# Nanobody variants against a bacterial 2Fe-2S ferredoxin-type domain-containing protein

Target sequence: MAVLHVTDRDGRNHTLEGAEGWRVMEILRDHGVGVEGICGGACDCATCHVIVAPDWAGRLHPAREDELLKLDELPAIEATSRLSCQILWEEALDGLTLTLAEVN

Starting nanobody, numbered sequentially along the chain: QVQLVETGGGLVQPGGSLRLSCTASGFTISNAFMRWVRQAPGKGLEWLSGISRYEGKITYADSVKGRFTISRDNAKNTLYLQMNSLQPDDTAVYFCAAMTMVEVGDGGGSLLEVYWGQGTQVTVSS

A model of the two together, with the target as the first chain:
Amino acid sequence: MAVLHVTDRDGRNHTLEGAEGWRVMEILRDHGVGVEGICGGACDCATCHVIVAPDWAGRLHPAREDELLKLDELPAIEATSRLSCQILWEEALDGLTLTLAEVN
Amino acid sequence: QVQLVETGGGLVQPGGSLRLSCTASGFTISNAFMRWVRQAPGKGLEWLSGISRYEGKITYADSVKGRFTISRDNAKNTLYLQMNSLQPDDTAVYFCAAMTMVEVGDGGGSLLEVYWGQGTQVTVSS
């Protein structure tokens, strides 16, 4: 059973069951963790901004240019910043660890 | 080793113009996403404009579109912001920032490196 580890904006830890082929943003939203408002998953919503644990950053597919463009528009980003709508869940990501970034 | 130095700030009257410069050292600006961000007194950071790496796709925040123009001179490794029709609510510290991406390890993942200048003050006042 593949799981996602999330620290939310209040510092609370969650262990969420992933669903193959779902976007990480959808997994978060389905469990009611930290995704407020409506985000369509098209790289246009700051609420998808997550900080991936350093041990995991190199195991994700590289961010595409469209993702980088949107990340660049965020006022504050970190070394392992990604948009959760651009991370597709797969069983190999069992244990993926991330923190929800602050929303402006 | 990496450094961004903003210049060109100062005091200007409403309706006036200023050109900010940001000279980079330690990296080539055409390999980075370059941007201008400002912070007004007592407020958070506001992204204003950016130029993407390589092709140089330009974007603007709605608040400055039509008044501000971002550009870069790759030969001088310098980013510019031309600011026209300045108003008192444009008063802020203006920062140049750069984002680069480094592919990591055996997975091909992405690490971002973000560099900030120290900022230059722009004050719009009569």

Every structure and binding outcome here was computed, and none was measured.

## CDR3 and Arg35 of CDR1

The first variant put aspartate in place of the nanobody's Leu112, and honestly, the prediction looked like a large step backward. This CDR3 leucine had rested against target Ala79 and shared a backbone hydrogen bond with it, whereas aspartate hardly reached it. The nanobody shifted, gaining some contacts but losing the salt bridge from its Arg35 to target Asp72. A charge probably suited this nonpolar spot poorly, and the starting design remained the baseline.

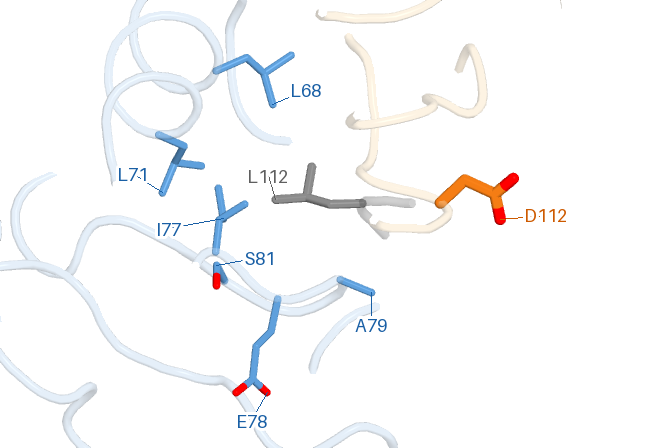
Aspartate (orange) in place of Leu112 (gray), with target residues including Ile77, Glu78 and Ala79 in blue. Dashes in these pictures mark polar contacts in a single prediction; a bond that most other predictions lack is treated as absent in the text.

Serine in place of Val104 had essentially no predicted effect on binding. Valine had only grazed target Ala57 and Gly58, and serine made no lasting contact, so there was apparently little to lose. Valine stayed.

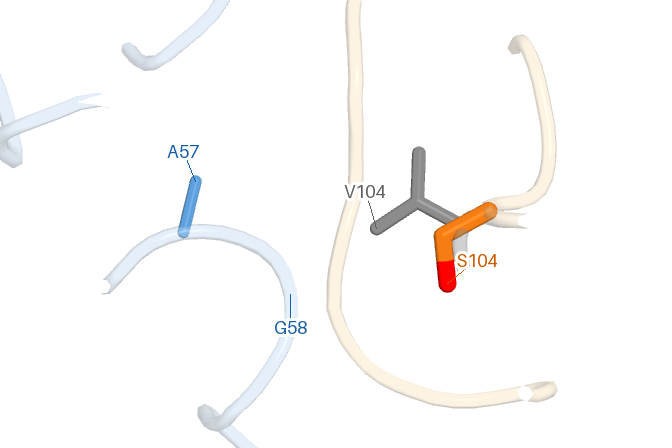
Serine in place of Val104, near target Ala57 and Gly58.

With phenylalanine in place of Val114, binding was expected to strengthen. Valine had packed against target Ile77, and the ring reached Glu78 as well. That extra coverage seemed to outweigh a few losses nearby, including a hydrogen bond from binder Arg35 to the backbone of target Leu74. This variant became the baseline.

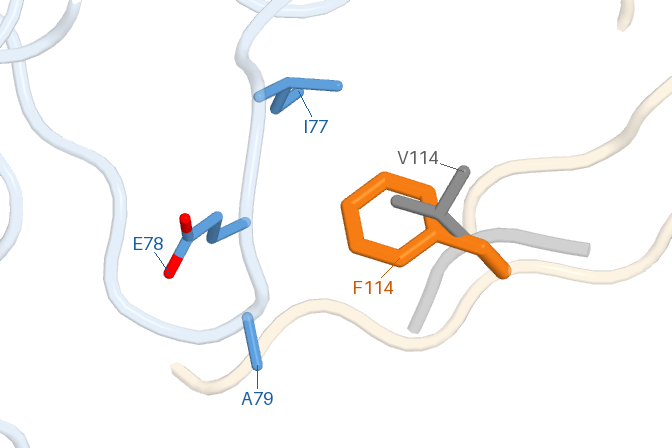
Phenylalanine in place of Val114, beside target Ile77, Glu78 and Ala79.

Swapped into that baseline, asparagine in place of Arg35 severely impaired predicted binding and was dropped. Arginine had lain against target Asp72 and formed a salt bridge with it; without it, the nanobody could not be placed reliably. A short, neutral amide presumably supplied neither the reach nor the charge.

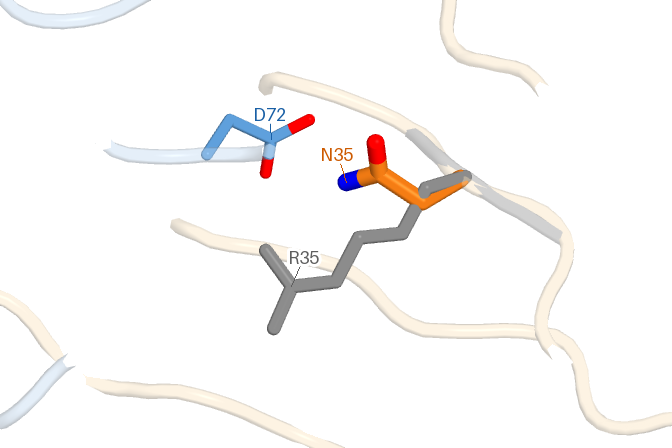
Asparagine in place of Arg35, overlaid on the baseline pose near target Asp72.

Arginine in place of Gly107 looked like an improvement in the model. Glycine had made no stable contact, but arginine lay along target Arg59 and His61 and formed a salt bridge with Glu90. It also took over the backbone hydrogen bond to target Gly58 from binder Gly109. A long, positive side chain seemed to put an idle part of CDR3 to work, and the mutation was carried forward.

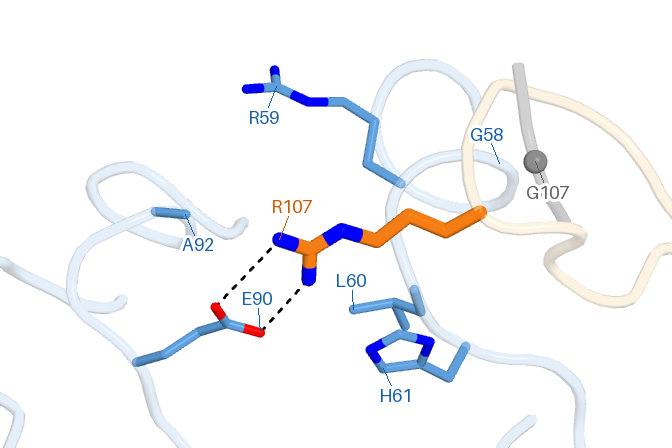
Arginine in place of Gly107, with target Gly58, Arg59, His61 and Glu90.

The next variant combined valine in place of Phe33, glutamine in place of Arg35, aspartate in place of Glu103 and proline in place of Arg107. The prediction was strongly unfavorable, with no trustworthy pose, and none was kept. The set removed both arginines' salt bridges and the ring that had covered target Leu68 and Leu69; Glu103 had merely brushed target Pro62. Losing Arg35 might have been enough, given the asparagine result, but the effects could not be separated.

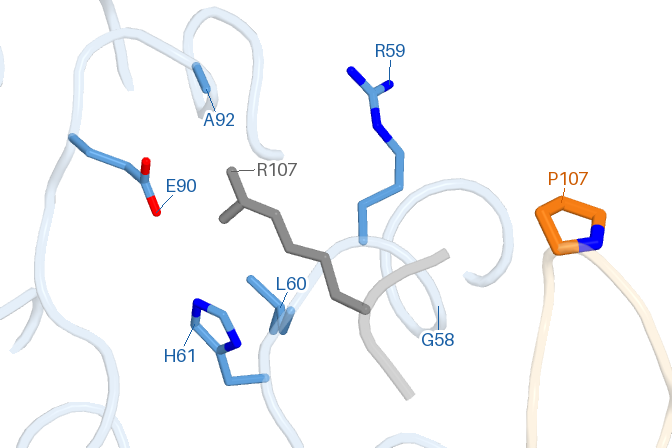
Proline in place of Arg107, overlaid on the baseline pose near target Gly58, Arg59, His61 and Glu90.

## CDR2 and the glycine-rich stretch of CDR3

With glutamate in place of Ile58, binding was expected to stay about the same. Neither side chain at this CDR2 position engaged the target steadily, which probably explained the tolerance for a new charge. The baseline kept isoleucine.

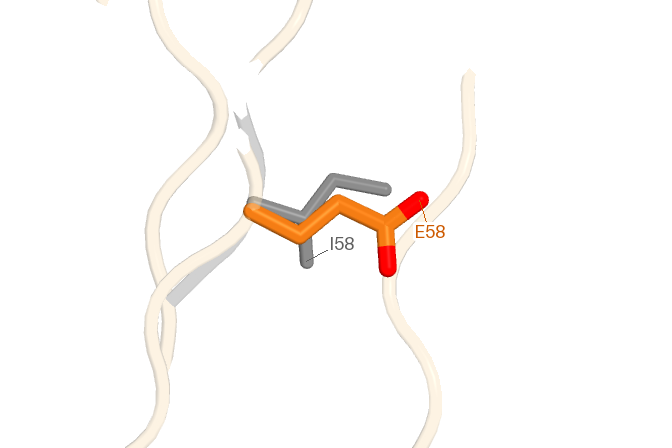
Glutamate in place of the nanobody's Ile58, with no target residue near enough to draw.

Introduced together, aspartate in place of Glu55, glycine in place of Arg107, tyrosine in place of Gly108 and phenylalanine in place of Ser110 impaired modelled binding. The contacts of Arg107 vanished, and position 110 traded a hydrogen bond to the backbone of target Ala63 for packing against Pro62. Binder Gly109 also lost its backbone bond to target Leu60, while Asp55 and Tyr108 added no contacts. Undoing the arginine gain likely contributed, and the set was discarded.

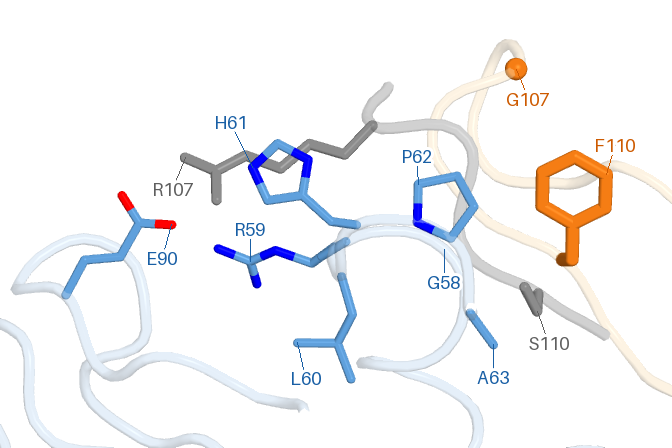
Phenylalanine in place of Ser110 and glycine in place of Arg107, with target Gly58 through Ala63 and Glu90.

Glycine in place of Glu55 looked like a step backward in the prediction and was not retained. Neither residue held on to the target, so direct contacts did not explain it. Packing against target Glu65 passed from binder Arg53 to Phe33, perhaps because a more flexible CDR2 settled differently.

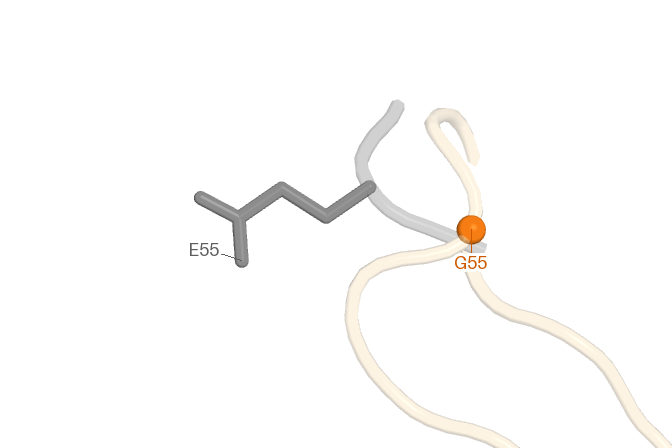
Glycine in place of Glu55, with no target residue close enough to show.

## Around target Leu68, Asp72 and Ile77

Glutamate in place of the nanobody's Met99 was computed to be highly unfavorable. Methionine had fitted against target Leu68 and Asp72, and the variant found no convincing way to dock. A carboxylate beside a leucine and another acid would plausibly be both poorly solvated and repelled. Methionine stayed.

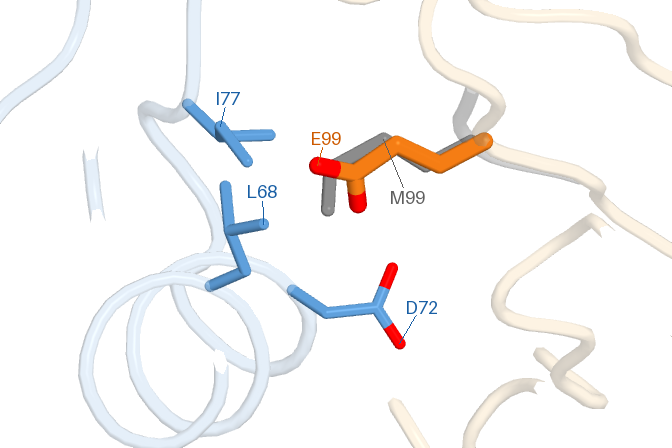
Glutamate in place of Met99, overlaid on the baseline pose with target Leu68, Asp72 and Ile77.

When methionine went in place of Phe114, predicted binding held roughly steady. It covered target Ile77 and Glu78 as the ring had, with some contacts gained and others lost elsewhere. This suggested that hydrophobic reach beyond valine's mattered more than aromaticity. The baseline retained phenylalanine.

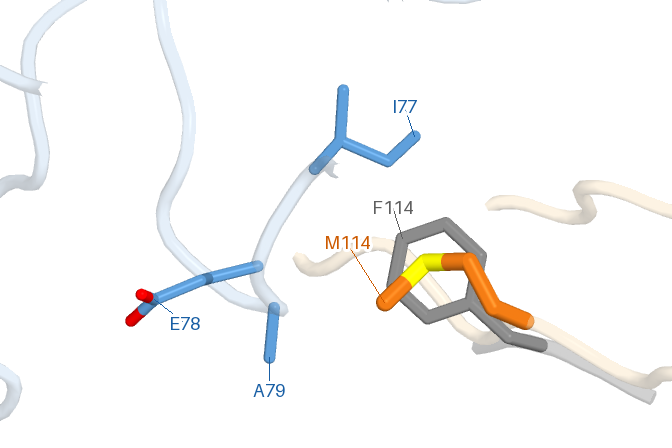
Methionine in place of Phe114, beside target Ile77, Glu78 and Ala79.

Swapped into the baseline, tyrosine in place of Phe33 weakened computed binding and was set aside. Both rings sat on target Leu68 and Leu69, so the contacts offered no clear reason. The added hydroxyl may have been costly to accommodate there.

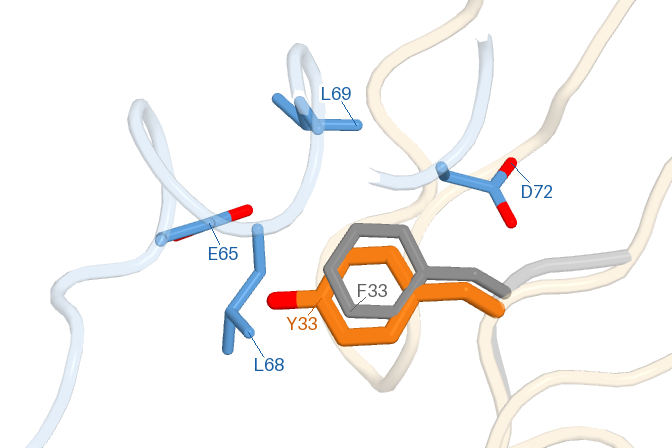
Tyrosine in place of Phe33, with target Glu65, Leu68, Leu69 and Asp72.

Another variant carried arginine in place of Met34, phenylalanine in place of Met99, glutamine in place of Asp106 and phenylalanine in place of Ser110. Frankly, the prediction looked like a major setback. Position 99 exchanged target Leu68 for Ile77, and Phe110 spread over target Pro62, Ala63, Leu68 and Arg82 at the cost of serine's hydrogen bond. Positions 34 and 106 stayed marginal, while binder Arg107 lost its backbone bond to target Gly58. No single mutation could be blamed, and all were dropped.

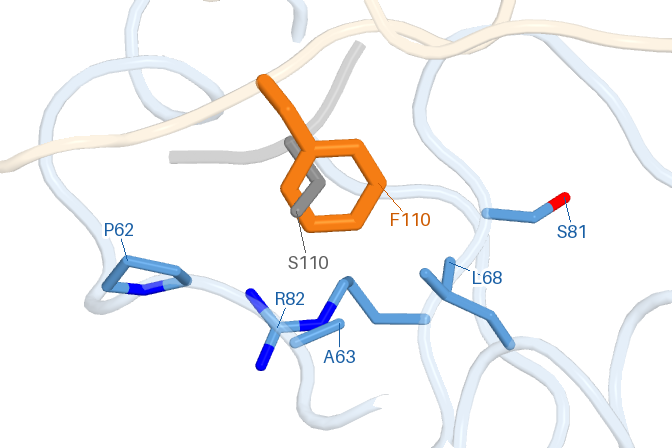
Phenylalanine in place of Ser110, with target Pro62, Ala63, Leu68 and Arg82.

Leucine in place of Met99 was predicted to be unfavorable. It still met target Asp72 but no longer packed against Leu68. Hydrophobicity alone therefore seemed insufficient, and the unbranched, flexible methionine, which probably spanned the two better, was kept.

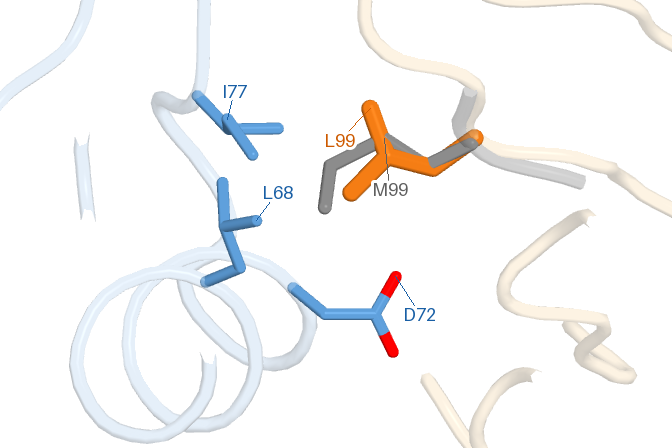
Leucine in place of Met99, near target Leu68, Asp72 and Ile77.

With tyrosine in place of Arg35, binding was expected to weaken sharply. Tyrosine made no persistent contact, and although binder Arg53 picked up a salt bridge to target Asp72, Phe33 came off target Leu68 and Leu69, and Trp47 off target Glu73. Arg35, which stayed, apparently held this whole face in register.

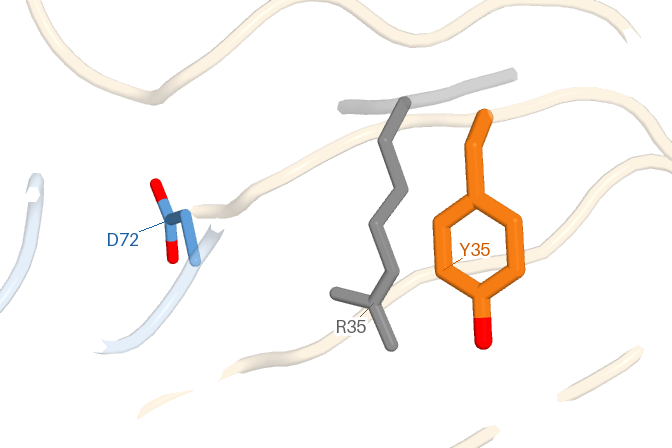
Tyrosine in place of Arg35, near target Asp72.

## Target Ala79 and the helical face

Placed in the baseline, valine in place of Leu111 left modelled binding essentially unaltered. Both residues leaned on target Ala79, so the smaller aliphatic group seemed sufficient, but it was not adopted.

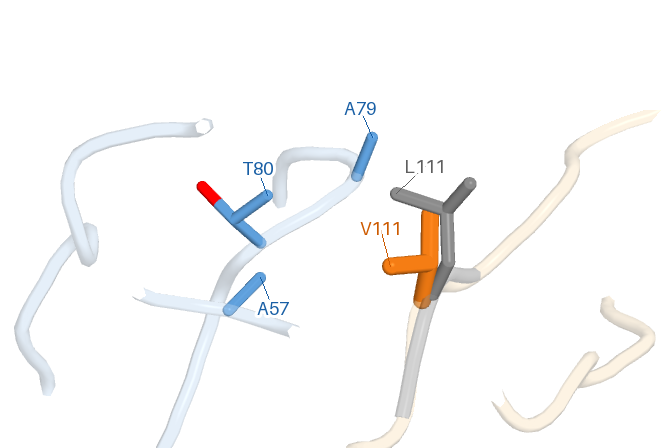
Valine in place of Leu111, with target Ala57, Ala79 and Thr80.

Serine in place of Asn31, isoleucine in place of Phe33, lysine in place of Thr59 and isoleucine in place of Leu111 came together, and in the prediction they looked like an improvement. Where threonine had made no steady contact, Lys59 lay against target Leu69 and formed a salt bridge with Glu73, despite the like charge of target Lys70 nearby. Ile33 kept target Leu68 and exchanged Leu69 for Asp72. Ser31 stayed out of contact, and Ile111 only skimmed target Ala79 and its surroundings.

Elsewhere, binder Ser52, Arg53 and Tyr54 gained contacts with target Glu65, while Arg107 and Ser110 lost hydrogen bonds to the target backbone. Closer engagement of CDR2 was a plausible explanation, though no mutation could be credited alone. All were carried forward.

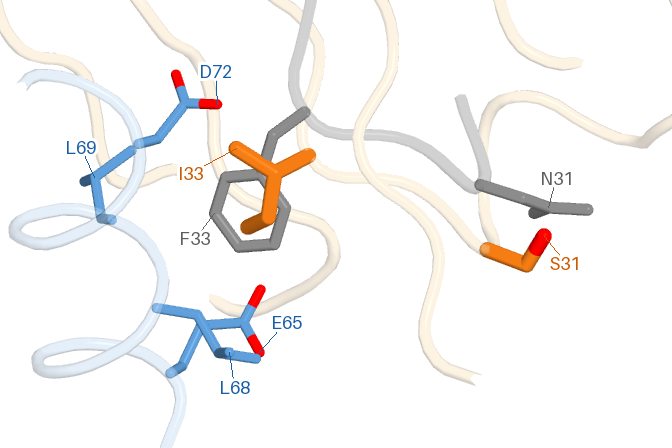
Isoleucine in place of Phe33 and serine in place of Asn31, with target Glu65, Leu68, Leu69 and Asp72.

## The whole interface

That variant was the best overall, with a confidently modelled interface and far better predicted binding than the start. It carried Ser31, Ile33, Lys59, Arg107, Ile111 and Phe114.

Final sequence: QVQLVETGGGLVQPGGSLRLSCTASGFTISSAIMRWVRQAPGKGLEWLSGISRYEGKIKYADSVKGRFTISRDNAKNTLYLQMNSLQPDDTAVYFCAAMTMVEVGDRGGSILEFYWGQGTQVTVSS

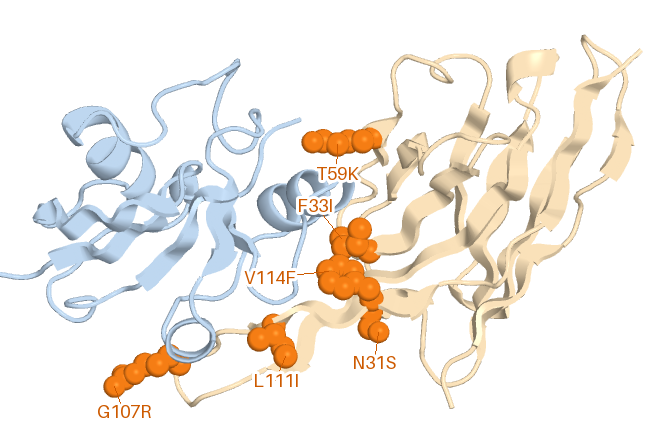
The whole final complex, with the target in pale blue, the nanobody in pale orange and side chains that differ from the start as orange spheres.

The predictions favored a binder that met the target's acidic helical face with long, positive side chains. Arg35 against target Asp72 was the clearest case, since every variant lacking it fared far worse. In the final model, binder Arg53, Lys57 and Lys59 also paired with target Glu65, Asp66 and Glu73, respectively.

Alongside those charges, they favored well-fitted nonpolar residues: Met99, Met101 and isoleucine or phenylalanine at 33 around target Leu68, Leu112 on target Ala79, and phenylalanine or methionine at 114 over target Ile77 and Glu78. Binder Trp47 rested on target Glu73, and backbone hydrogen bonds tied Gly109 and Leu112 to target Leu60 and Ala79. Arginine was preferred to glycine at 107, although only its packing against target Arg59 persisted in the final model.

The predictions argued against acids at binder positions 99 and 112, leucine at 99, tyrosine at 33 and glycine at 55. Positions 58, 104 and 111 tolerated the single mutations tried, without gaining from them.